Researcher: The target is a segment of ephrin type-A receptor 8: GSSGSSGLTVGDWLDSIRMGRYRDHFAAGGYSSLGMVLRMNAQDVRALGITLMGHQKKILGSIQTMRAQLTSTQGSGPSSG

The starting antibody Fv, numbered sequentially along each chain, is: VH: QVQLQQSGAELVKPGASVKLSCKASGYTFTDYFMYWVKQRPGQGLEWIGEIEPENGKKNFNEKFKSKATLTVDKSSSTAYMQLSSLTSEDSAVYYCTRGGVFDYWGQGTLVTVSA VL: DIQMTQSPASLSVSVGETVTITCRASENIRYRVAWYQQKQGKSPQLLVYASKLLADGVPSRFSGSGSGTQYSLKINSLQSEDFGSYYCQHLNSIPYTFGGGTKLEIK

Predicted complex (target, then binder):
Amino acid sequence: GSSGSSGLTVGDWLDSIRMGRYRDHFAAGGYSSLGMVLRMNAQDVRALGITLMGHQKKILGSIQTMRAQLTSTQGSGPSSG
Amino acid sequence: QVQLQQSGAELVKPGASVKLSCKASGYTFTDYFMYWVKQRPGQGLEWIGEIEPENGKKNFNEKFKSKATLTVDKSSSTAYMQLSSLTSEDSAVYYCTRGGVFDYWGQGTLVTVSA
Amino acid sequence: DIQMTQSPASLSVSVGETVTITCRASENIRYRVAWYQQKQGKSPQLLVYASKLLADGVPSRFSGSGSGTQYSLKINSLQSEDFGSYYCQHLNSIPYTFGGGTKLEIK
């Protein structure tokens, strides 16, 4: 069930971009909420052991999209899941 | 299987340059960073720098920025490191290692700088 | 540059014992720690990344833990093939500095 917020977990977000294989990587890095994920840069993603550059770019691209949605009145909804 | 095969040992004189090679196989060379690491007895391991094979973009440990030149040849899946103006402090084993995290390492190349 | 202070510098232990090696970083490195084993005459091999994730093929007797500036590698039920040198490394920012190493000798 969803929490009192948008309800989207880090795992749900990863599944939505077909990167669910990295759930444990994000957890090990202490990324327990999307708020923490939204602050990541490229080096943060690489340091989790996400070594394939195509996967790094996909994850970073999704983070940038989520940031843009949160700073825009048009993109105030939760991230896709 | 992933393999990084490094060039053979080098015996060189002070002031010379040497170019070390690291041939990758078992994966798509341009999908991963390549790192270089120096190991001297008693001084442990030092990260020298990295190169993105796709575009040739590099980052260095500042200590090595003027010592090491990193290049790649995408057609042969080979990374190179040239060490210039060699001194006895450059005598070490040098490793290439696949980037992201350092998950696969070459066997190392011994460089000995001797007058 | 972030400093990695590794301890102990050497350790002599018997097969079957449990070993803990520690690294202290000079600033918060946010779980971005890798651990390596290097046997005499061989290249280093990755054991642990992201503080606690085991690299492929690494036995479960190895484990990593820690947070902030303090991280540890634990080896349970030491085997004869585990002797060698161990290094920590941070991956928080360049340069990716290594700890000074721990030489693990089997009694």
């Amino acid at each position: 069930g969803s929490s009192g917020s948008s309800g989207l977990t880090v795992g749900d977000w990863l599944d939505s971009i077909r990167m669910g294989r990295y759930r444990d990587h994000f957890a090990a890095g202490g990324y327990s909420s999307l708020g923490m994920v939204l602050r990541m840069n490229a080096q943060d993603v690489r340091a989790l052991g996400i070594t394939l550059m195509g996967h790094q770019k996909k994850i970073l691209g999704s983070i940038q999209t989520m940031r843009a949605q949160l700073t825009s009145t048009q993109g105030s909804g939760p991230s896709s899941g | 299987q992933v393999q990084l095969q490094q060039s053979g040992a080098e015996l060189v004189k002070p002031g010379a340059s040497v170019k070390l090679s690291c041939k990758a196989s078992g994966y798509t060379f341009t999908d991963y960073f390549m790192y270089w690491v120096k190991q001297r007895p008693g001084q442990g391991l030092e990260w020298i720098g990295e190169i993105e094979p796709e575009n040739g973009k590099k980052n260095f440990n500042e200590k090595f920025k003027s010592k090491a030149t990193l290049t790649v040849d995408k057609s042969s899946s080979t990374a190179y490191m040239q060490l210039s103006s060699l001194t006895s402090e450059d005598s070490a084993v040098y490793y290439c290692t696949r980037g992201g995290v350092f998950d696969y390492w070459g066997q190392g190349t011994l460089v000995t700088v001797s007058a | 540059d972030i400093q990695m202070t590794q301890s102990p510098a050497s350790l002599s232990v018997s097969v079957g014992e449990t070993v803990t090696i520690t690294c202290r970083a000079s600033e918060n490195i946010r779980y971005r720690v890798a651990w390596y084993q290097q046997k005499q005459g061989k290249s280093p091999q990755l054991l642990v990344y992201a503080s606690k994730l085991l690299a492929d093929g690494v036995p479960s007797r190895f484990s990593g833990s820690g947070s902030g500036t303090q991280y540890s590698l634990k080896i349970n039920s030491l085997q004869s093939e585990d002797f060698g040198s161990y290094y920590c490394q941070h991956l928080n920012s360049i340069p990716y500095t290594f700890g000074g190493g721990t030489k693990l000798e089997i009694k």

Where do they meet?

Modeller: Every structure and binding effect here is computed, not measured. The site is mostly helical, taking in target H25, A28, Q43, D44, R46 and M53, with loops around G30 and from G49 to L52. Each variant is compared with the working design, the best so far, and its mutations are kept only if it improves on that.

Researcher: What about light-chain R to Y at position 30, with L to N at position 53?

Modeller: Light-chain R30 forms a salt bridge with target D44, and L53 rests against target D24, H25 and A28. The pair is predicted to be severely damaging. No reliable placement emerges, so losing the charge, the nonpolar contact or both could be responsible.

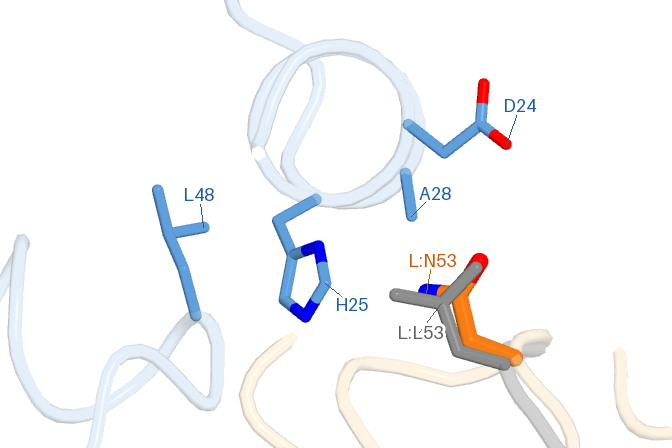
Light-chain L to N at position 53 is overlaid on the earlier pose, old side chain gray and new orange, with target D24, H25, A28 and L48 in blue. In every panel, a dashed line is a polar contact in that particular model; a bond that most other predictions lack is treated as absent in the text.

Researcher: And heavy-chain V to Q at position 101, with light-chain Y to H at position 49?

Modeller: The valine lies against target G49 and T51. The tyrosine, a framework residue, contacts target H25 and G49 and hydrogen-bonds to that histidine. Together the mutations are predicted to be very damaging. The resulting arrangement is uncertain, and neither can be blamed separately.

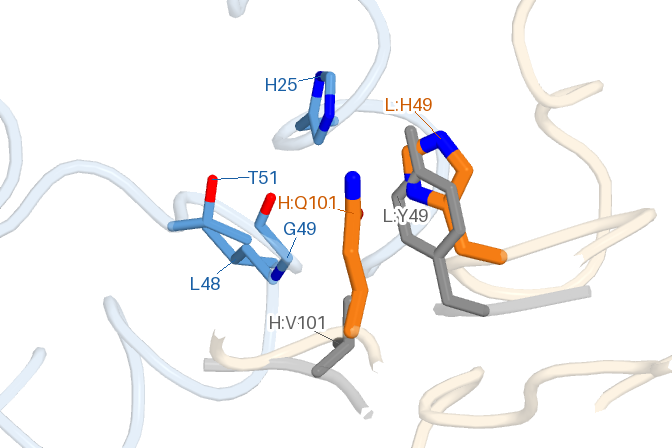
Heavy-chain V to Q at position 101 and light-chain Y to H at position 49 appear with target H25, L48, G49 and T51.

Researcher: How about heavy-chain Y to D at position 32, with light-chain A to R at position 50?

Modeller: The tyrosine covers target T51 and L52, while the alanine only grazes target A28, A47 and L48. The predicted effect is severely damaging, leaving no dependable pose. Removing the ring may cost contact, and arginine may not fit where alanine sits.

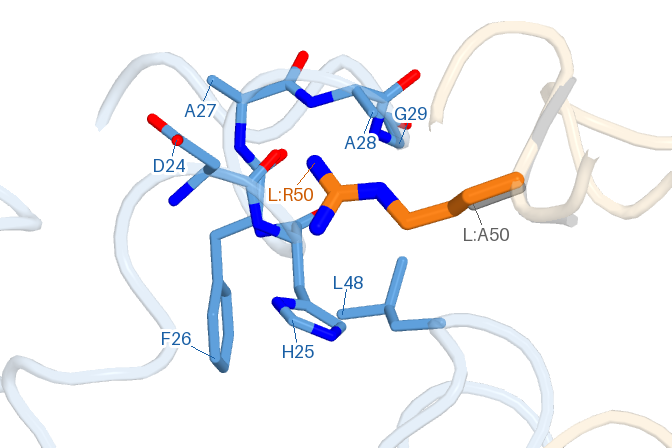
Light-chain A to R at position 50 is overlaid on the earlier pose beside target D24 through G29 and L48.

Researcher: What does heavy-chain V to H at position 101 do alone?

Modeller: Replacing this valine, next to target G49 and T51, is predicted to be highly damaging. The antibody has no clear placement. A target glycine allows close approach to the backbone, which probably suits a compact nonpolar group better than a polar ring.

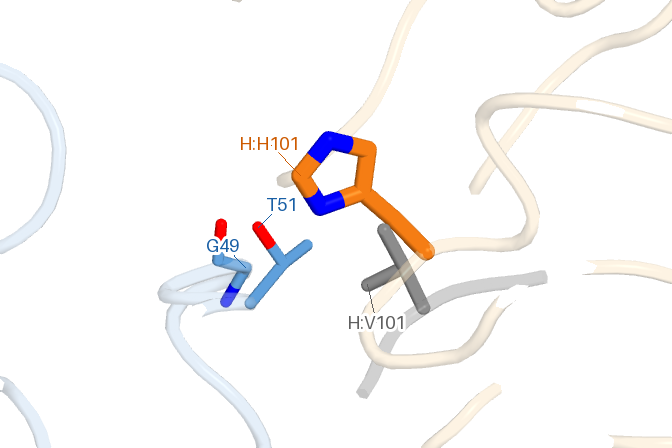
Heavy-chain V to H at position 101 is shown with target G49 and T51.

Researcher: And heavy-chain G to D at position 100?

Modeller: The glycine makes only faint contact with target R46 and T51. Aspartate is predicted to be severely damaging, and its position cannot be trusted. Despite the nearby arginine, a carboxylate may fit poorly or be too costly to strip of water.

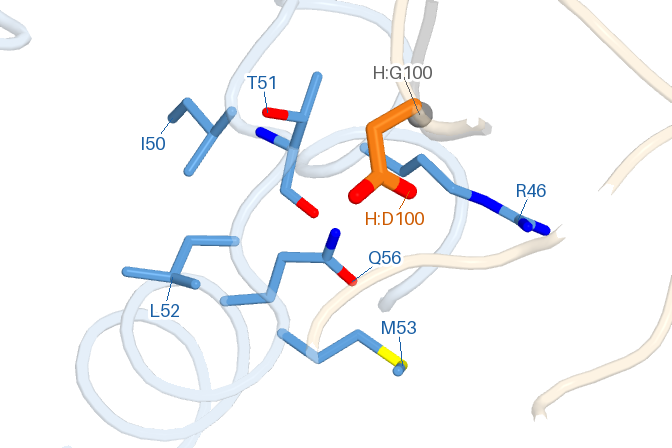
Heavy-chain G to D at position 100 is overlaid on the earlier pose near target R46, T51 and Q56.

Researcher: What of heavy-chain D to L at position 31, with light-chain R to Y at position 30?

Modeller: The aspartate touches target L52 and shares a backbone hydrogen bond with target M53; the arginine pairs with target D44. This variant is predicted to be very damaging. Leucine keeps the aspartate's contacts, but tyrosine loses the salt bridge and merely brushes target G29. That points toward the light-chain mutation without isolating it.

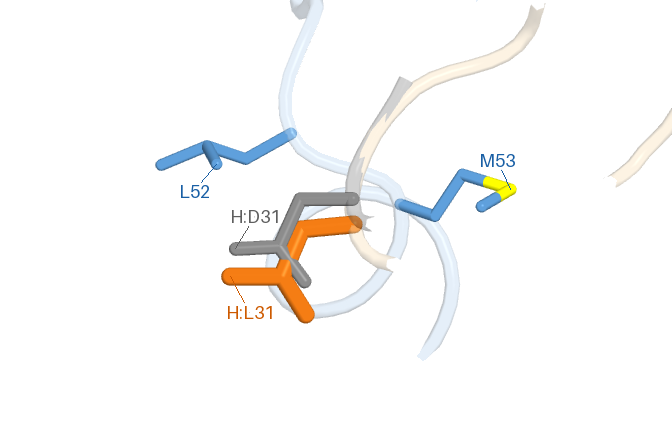
Heavy-chain D to L at position 31 appears beside target L52 and M53.

Researcher: How does heavy-chain E to Y at position 52 fare with light-chain Y to L at position 49?

Modeller: The glutamate meets target M53, and the light-chain tyrosine meets target H25 and G49. The combination is predicted to be damaging. Heavy-chain Y52 still reaches the methionine, whereas light-chain L49 only skims target H25, L48 and G49. Losing the ring and its hydrogen bond is a plausible cause.

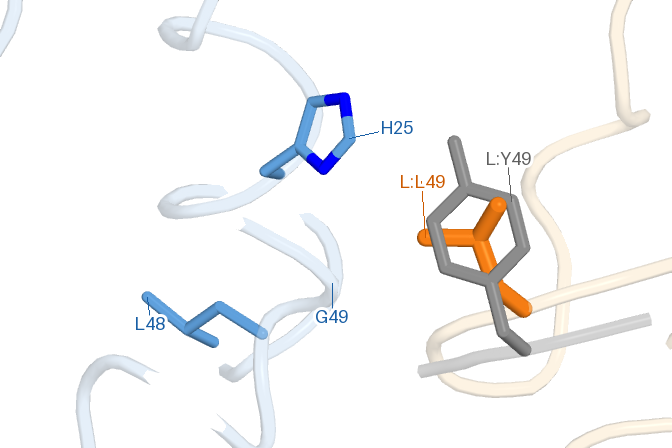
Light-chain Y to L at position 49 is shown with target H25, L48 and G49.

Researcher: And heavy-chain F to W at position 33?

Modeller: The phenylalanine sits against target R46 and M53. Tryptophan is predicted to be advantageous and enters the working design. Its partners are unchanged, but the broader ring probably covers those long side chains more fully.

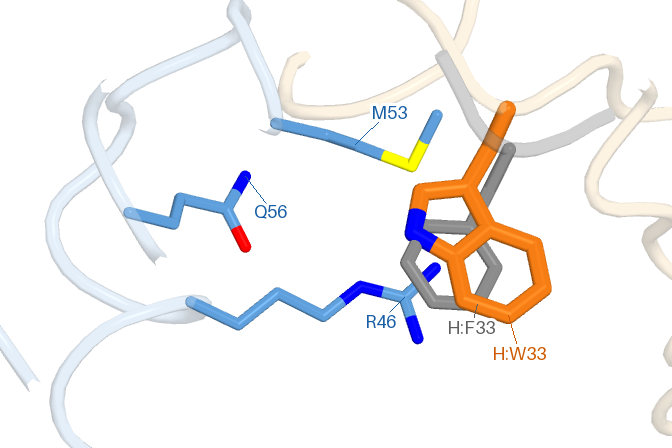
Heavy-chain F to W at position 33 appears with target R46, M53 and Q56.

Researcher: What about heavy-chain D to Y at position 31, with light-chain R to K at position 32?

Modeller: The aspartate contacts target L52 and M53. The arginine hydrogen-bonds to target Y31, touches target A47 and forms a salt bridge with target D44. The pair is predicted to be advantageous, so both are kept.

Tyrosine preserves the aspartate's contacts, and lysine keeps the arginine's except the bond to target Y31. Light-chain Y49 and A50 now meet target L48, and light-chain L91 gains a backbone hydrogen bond with target Q43. Meanwhile light-chain R30 loses its salt bridge and light-chain Y31 leaves target A28. The light chain may be seated better, though either mutation could supply the gain.

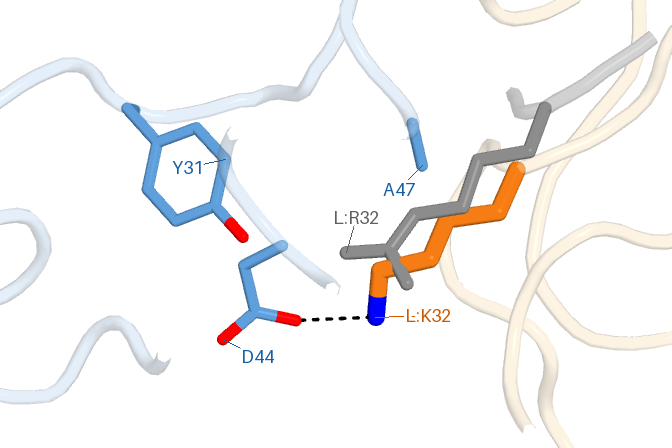
Light-chain R to K at position 32 is shown with target Y31, D44 and A47.

Researcher: And light-chain R to L at position 30, with Y to S at position 31?

Modeller: The arginine now hydrogen-bonds to the backbone of target G30, and the tyrosine lies over target G29 and G30. Replacing both is predicted to be severely damaging. Neither new residue holds a lasting contact, probably because shorter side chains cannot reach these glycines.

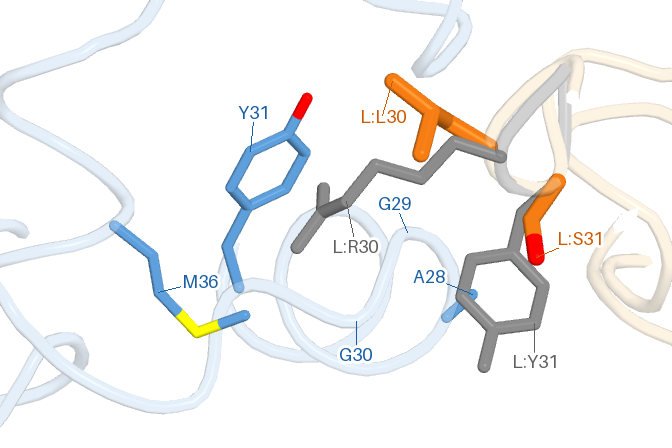
Light-chain R to L at position 30 and Y to S at position 31 appear with target A28 through Y31 and M36.

Researcher: What does heavy-chain Y to D at position 32 do by itself?

Modeller: The ring rests on target T51 and L52, and the swap is predicted to be highly damaging even alone. No trustworthy pose results. A short, charged group is presumably a poor cover for that largely nonpolar patch.

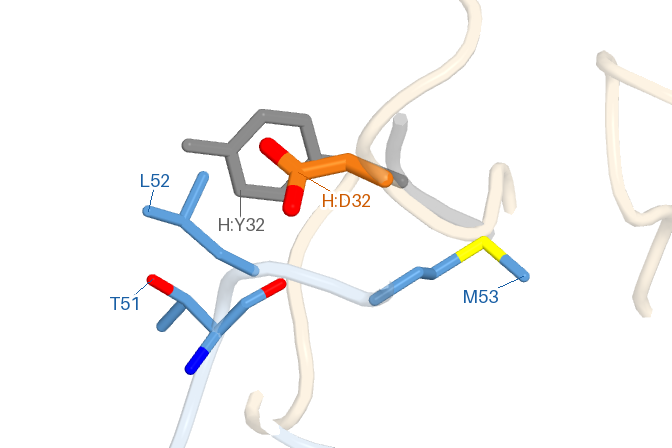
Heavy-chain Y to D at position 32 is shown with target T51, L52 and M53.

Researcher: How about heavy-chain W to D at position 33?

Modeller: Tryptophan lies across target R46 and M53. Aspartate is predicted to be very damaging. It forms a salt bridge with the arginine but loses the methionine, suggesting that charge pairing cannot replace broad aromatic contact here.

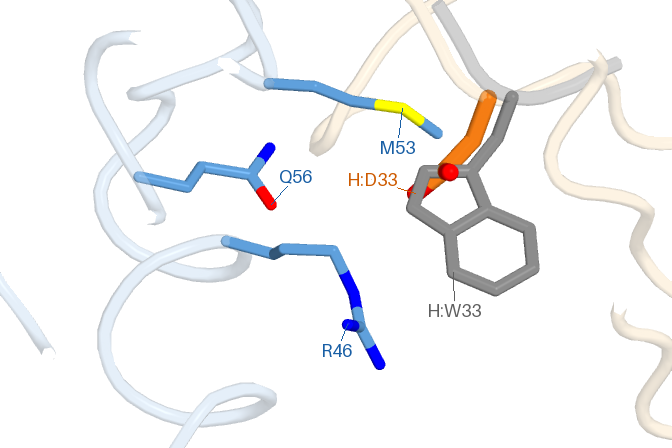
Heavy-chain W to D at position 33 appears with target R46, M53 and Q56.

Researcher: And heavy-chain V to L at position 101, with light-chain N to Q at position 92?

Modeller: The valine currently meets target A47 and G49; the asparagine grazes target Q43. These conservative mutations are predicted to be severely damaging. Leucine contacts target G49 and T51, while glutamine stays marginal. Heavy-chain W33 gains target Q56, but light-chain Y49 and A50 lose target L48. The larger leucine may be nudging the light chain away.

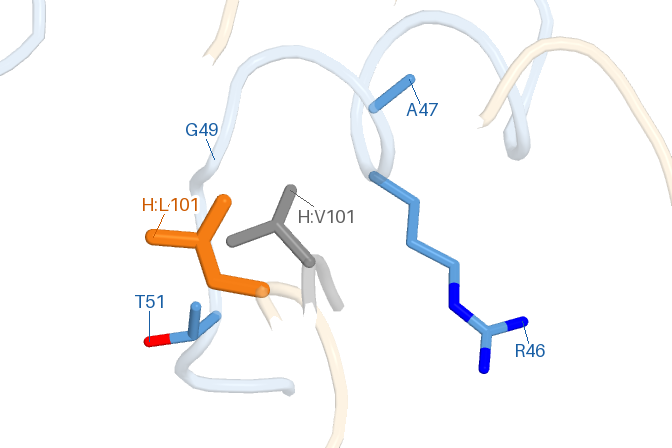
Heavy-chain V to L at position 101 is shown with target R46, A47, G49 and T51.

Researcher: What of heavy-chain Y to V at position 31?

Modeller: Tyrosine touches target L52 and bonds backbone to backbone with target M53. Valine is predicted to be damaging. Both interactions persist, so the contacts do not explain the difference.

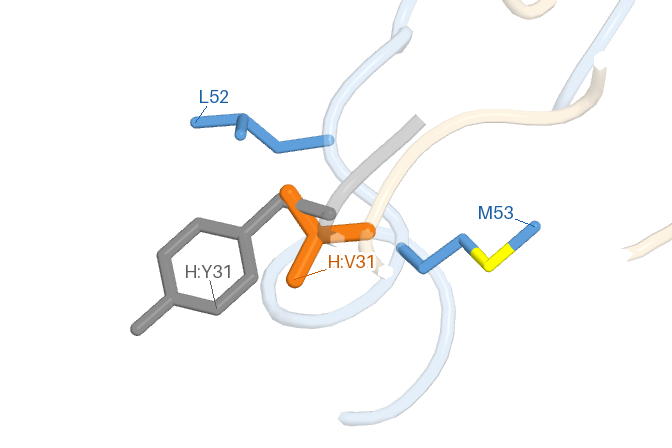
Heavy-chain Y to V at position 31 appears beside target L52 and M53.

Researcher: And heavy-chain Y to D at position 31, with G to S at position 100?

Modeller: The tyrosine has those same partners, and the glycine lightly brushes target R46 and T51. This variant is predicted to be advantageous and becomes the working design. The restored aspartate keeps the contacts with target L52 and M53. Serine nestles against target R46 and hydrogen-bonds to target Q56, which could explain the gain, although its effect is not isolated.

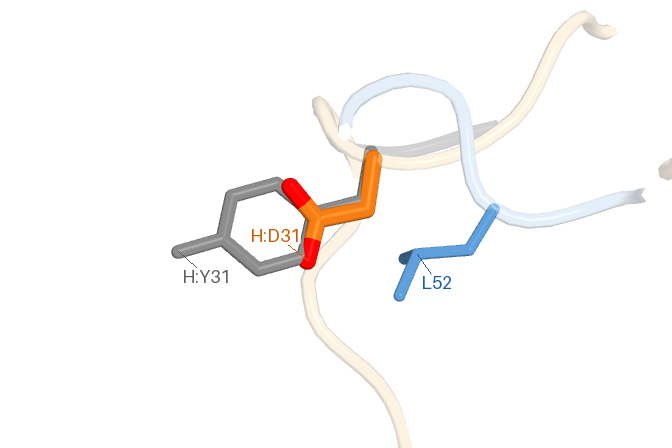
Heavy-chain Y to D at position 31 is shown beside target L52.

Researcher: What about light-chain L to M at position 91?

Modeller: Leucine makes a backbone hydrogen bond with target Q43. Methionine is predicted to be tolerated, with essentially no change, so leucine stays. The bond survives, as backbone interactions often do, and an added contact with target A47 brings no evident benefit.

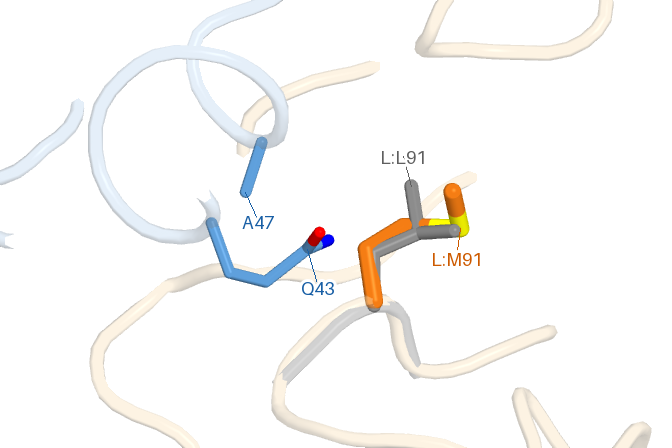
Light-chain L to M at position 91 appears with target Q43 and A47.

Researcher: Which design comes out best overall?

Modeller: It carries heavy-chain W33 and S100 with light-chain K32, and is predicted to be far better than the start, with a confidently modelled interface: VH: QVQLQQSGAELVKPGASVKLSCKASGYTFTDYWMYWVKQRPGQGLEWIGEIEPENGKKNFNEKFKSKATLTVDKSSSTAYMQLSSLTSEDSAVYYCTRGSVFDYWGQGTLVTVSA VL: DIQMTQSPASLSVSVGETVTITCRASENIRYKVAWYQQKQGKSPQLLVYASKLLADGVPSRFSGSGSGTQYSLKINSLQSEDFGSYYCQHLNSIPYTFGGGTKLEIK

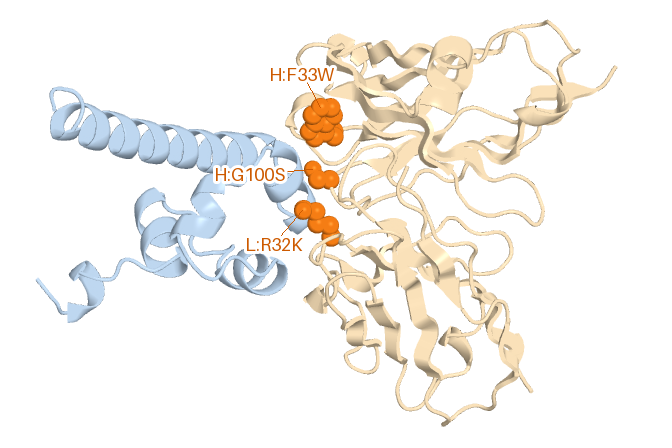
The whole final complex shows the target in pale blue, the antibody in pale orange and side chains differing from the start as orange spheres.

Researcher: So what does this target want from a binder?

Modeller: The predictions favor aromatic cover from the heavy chain: W33 over target R46 and M53, and Y32 over target T51 and L52. Heavy-chain Y35 and E50, never varied, give target R46 polar partners. Heavy-chain position 101 favors compact valine, and position 100 accommodates a small, neutral serine reaching target Q56. Heavy-chain position 31 keeps its backbone bond with every residue tried, though tyrosine outperforms valine.

On the light chain, the favored design has K32 pairing with target D44, R30 and Y31 reaching the target's G29 and G30 stretch, and Y49 and L53 against target H25. That evidence comes from paired mutations, so individual contributions are less certain.

The predictions argue against aspartate at heavy-chain positions 32, 33 and 100, larger residues at heavy-chain position 101, and shortening light-chain R30 and Y31 together. Around target R46, they favor close fit and aromatic surface over extra negative charge.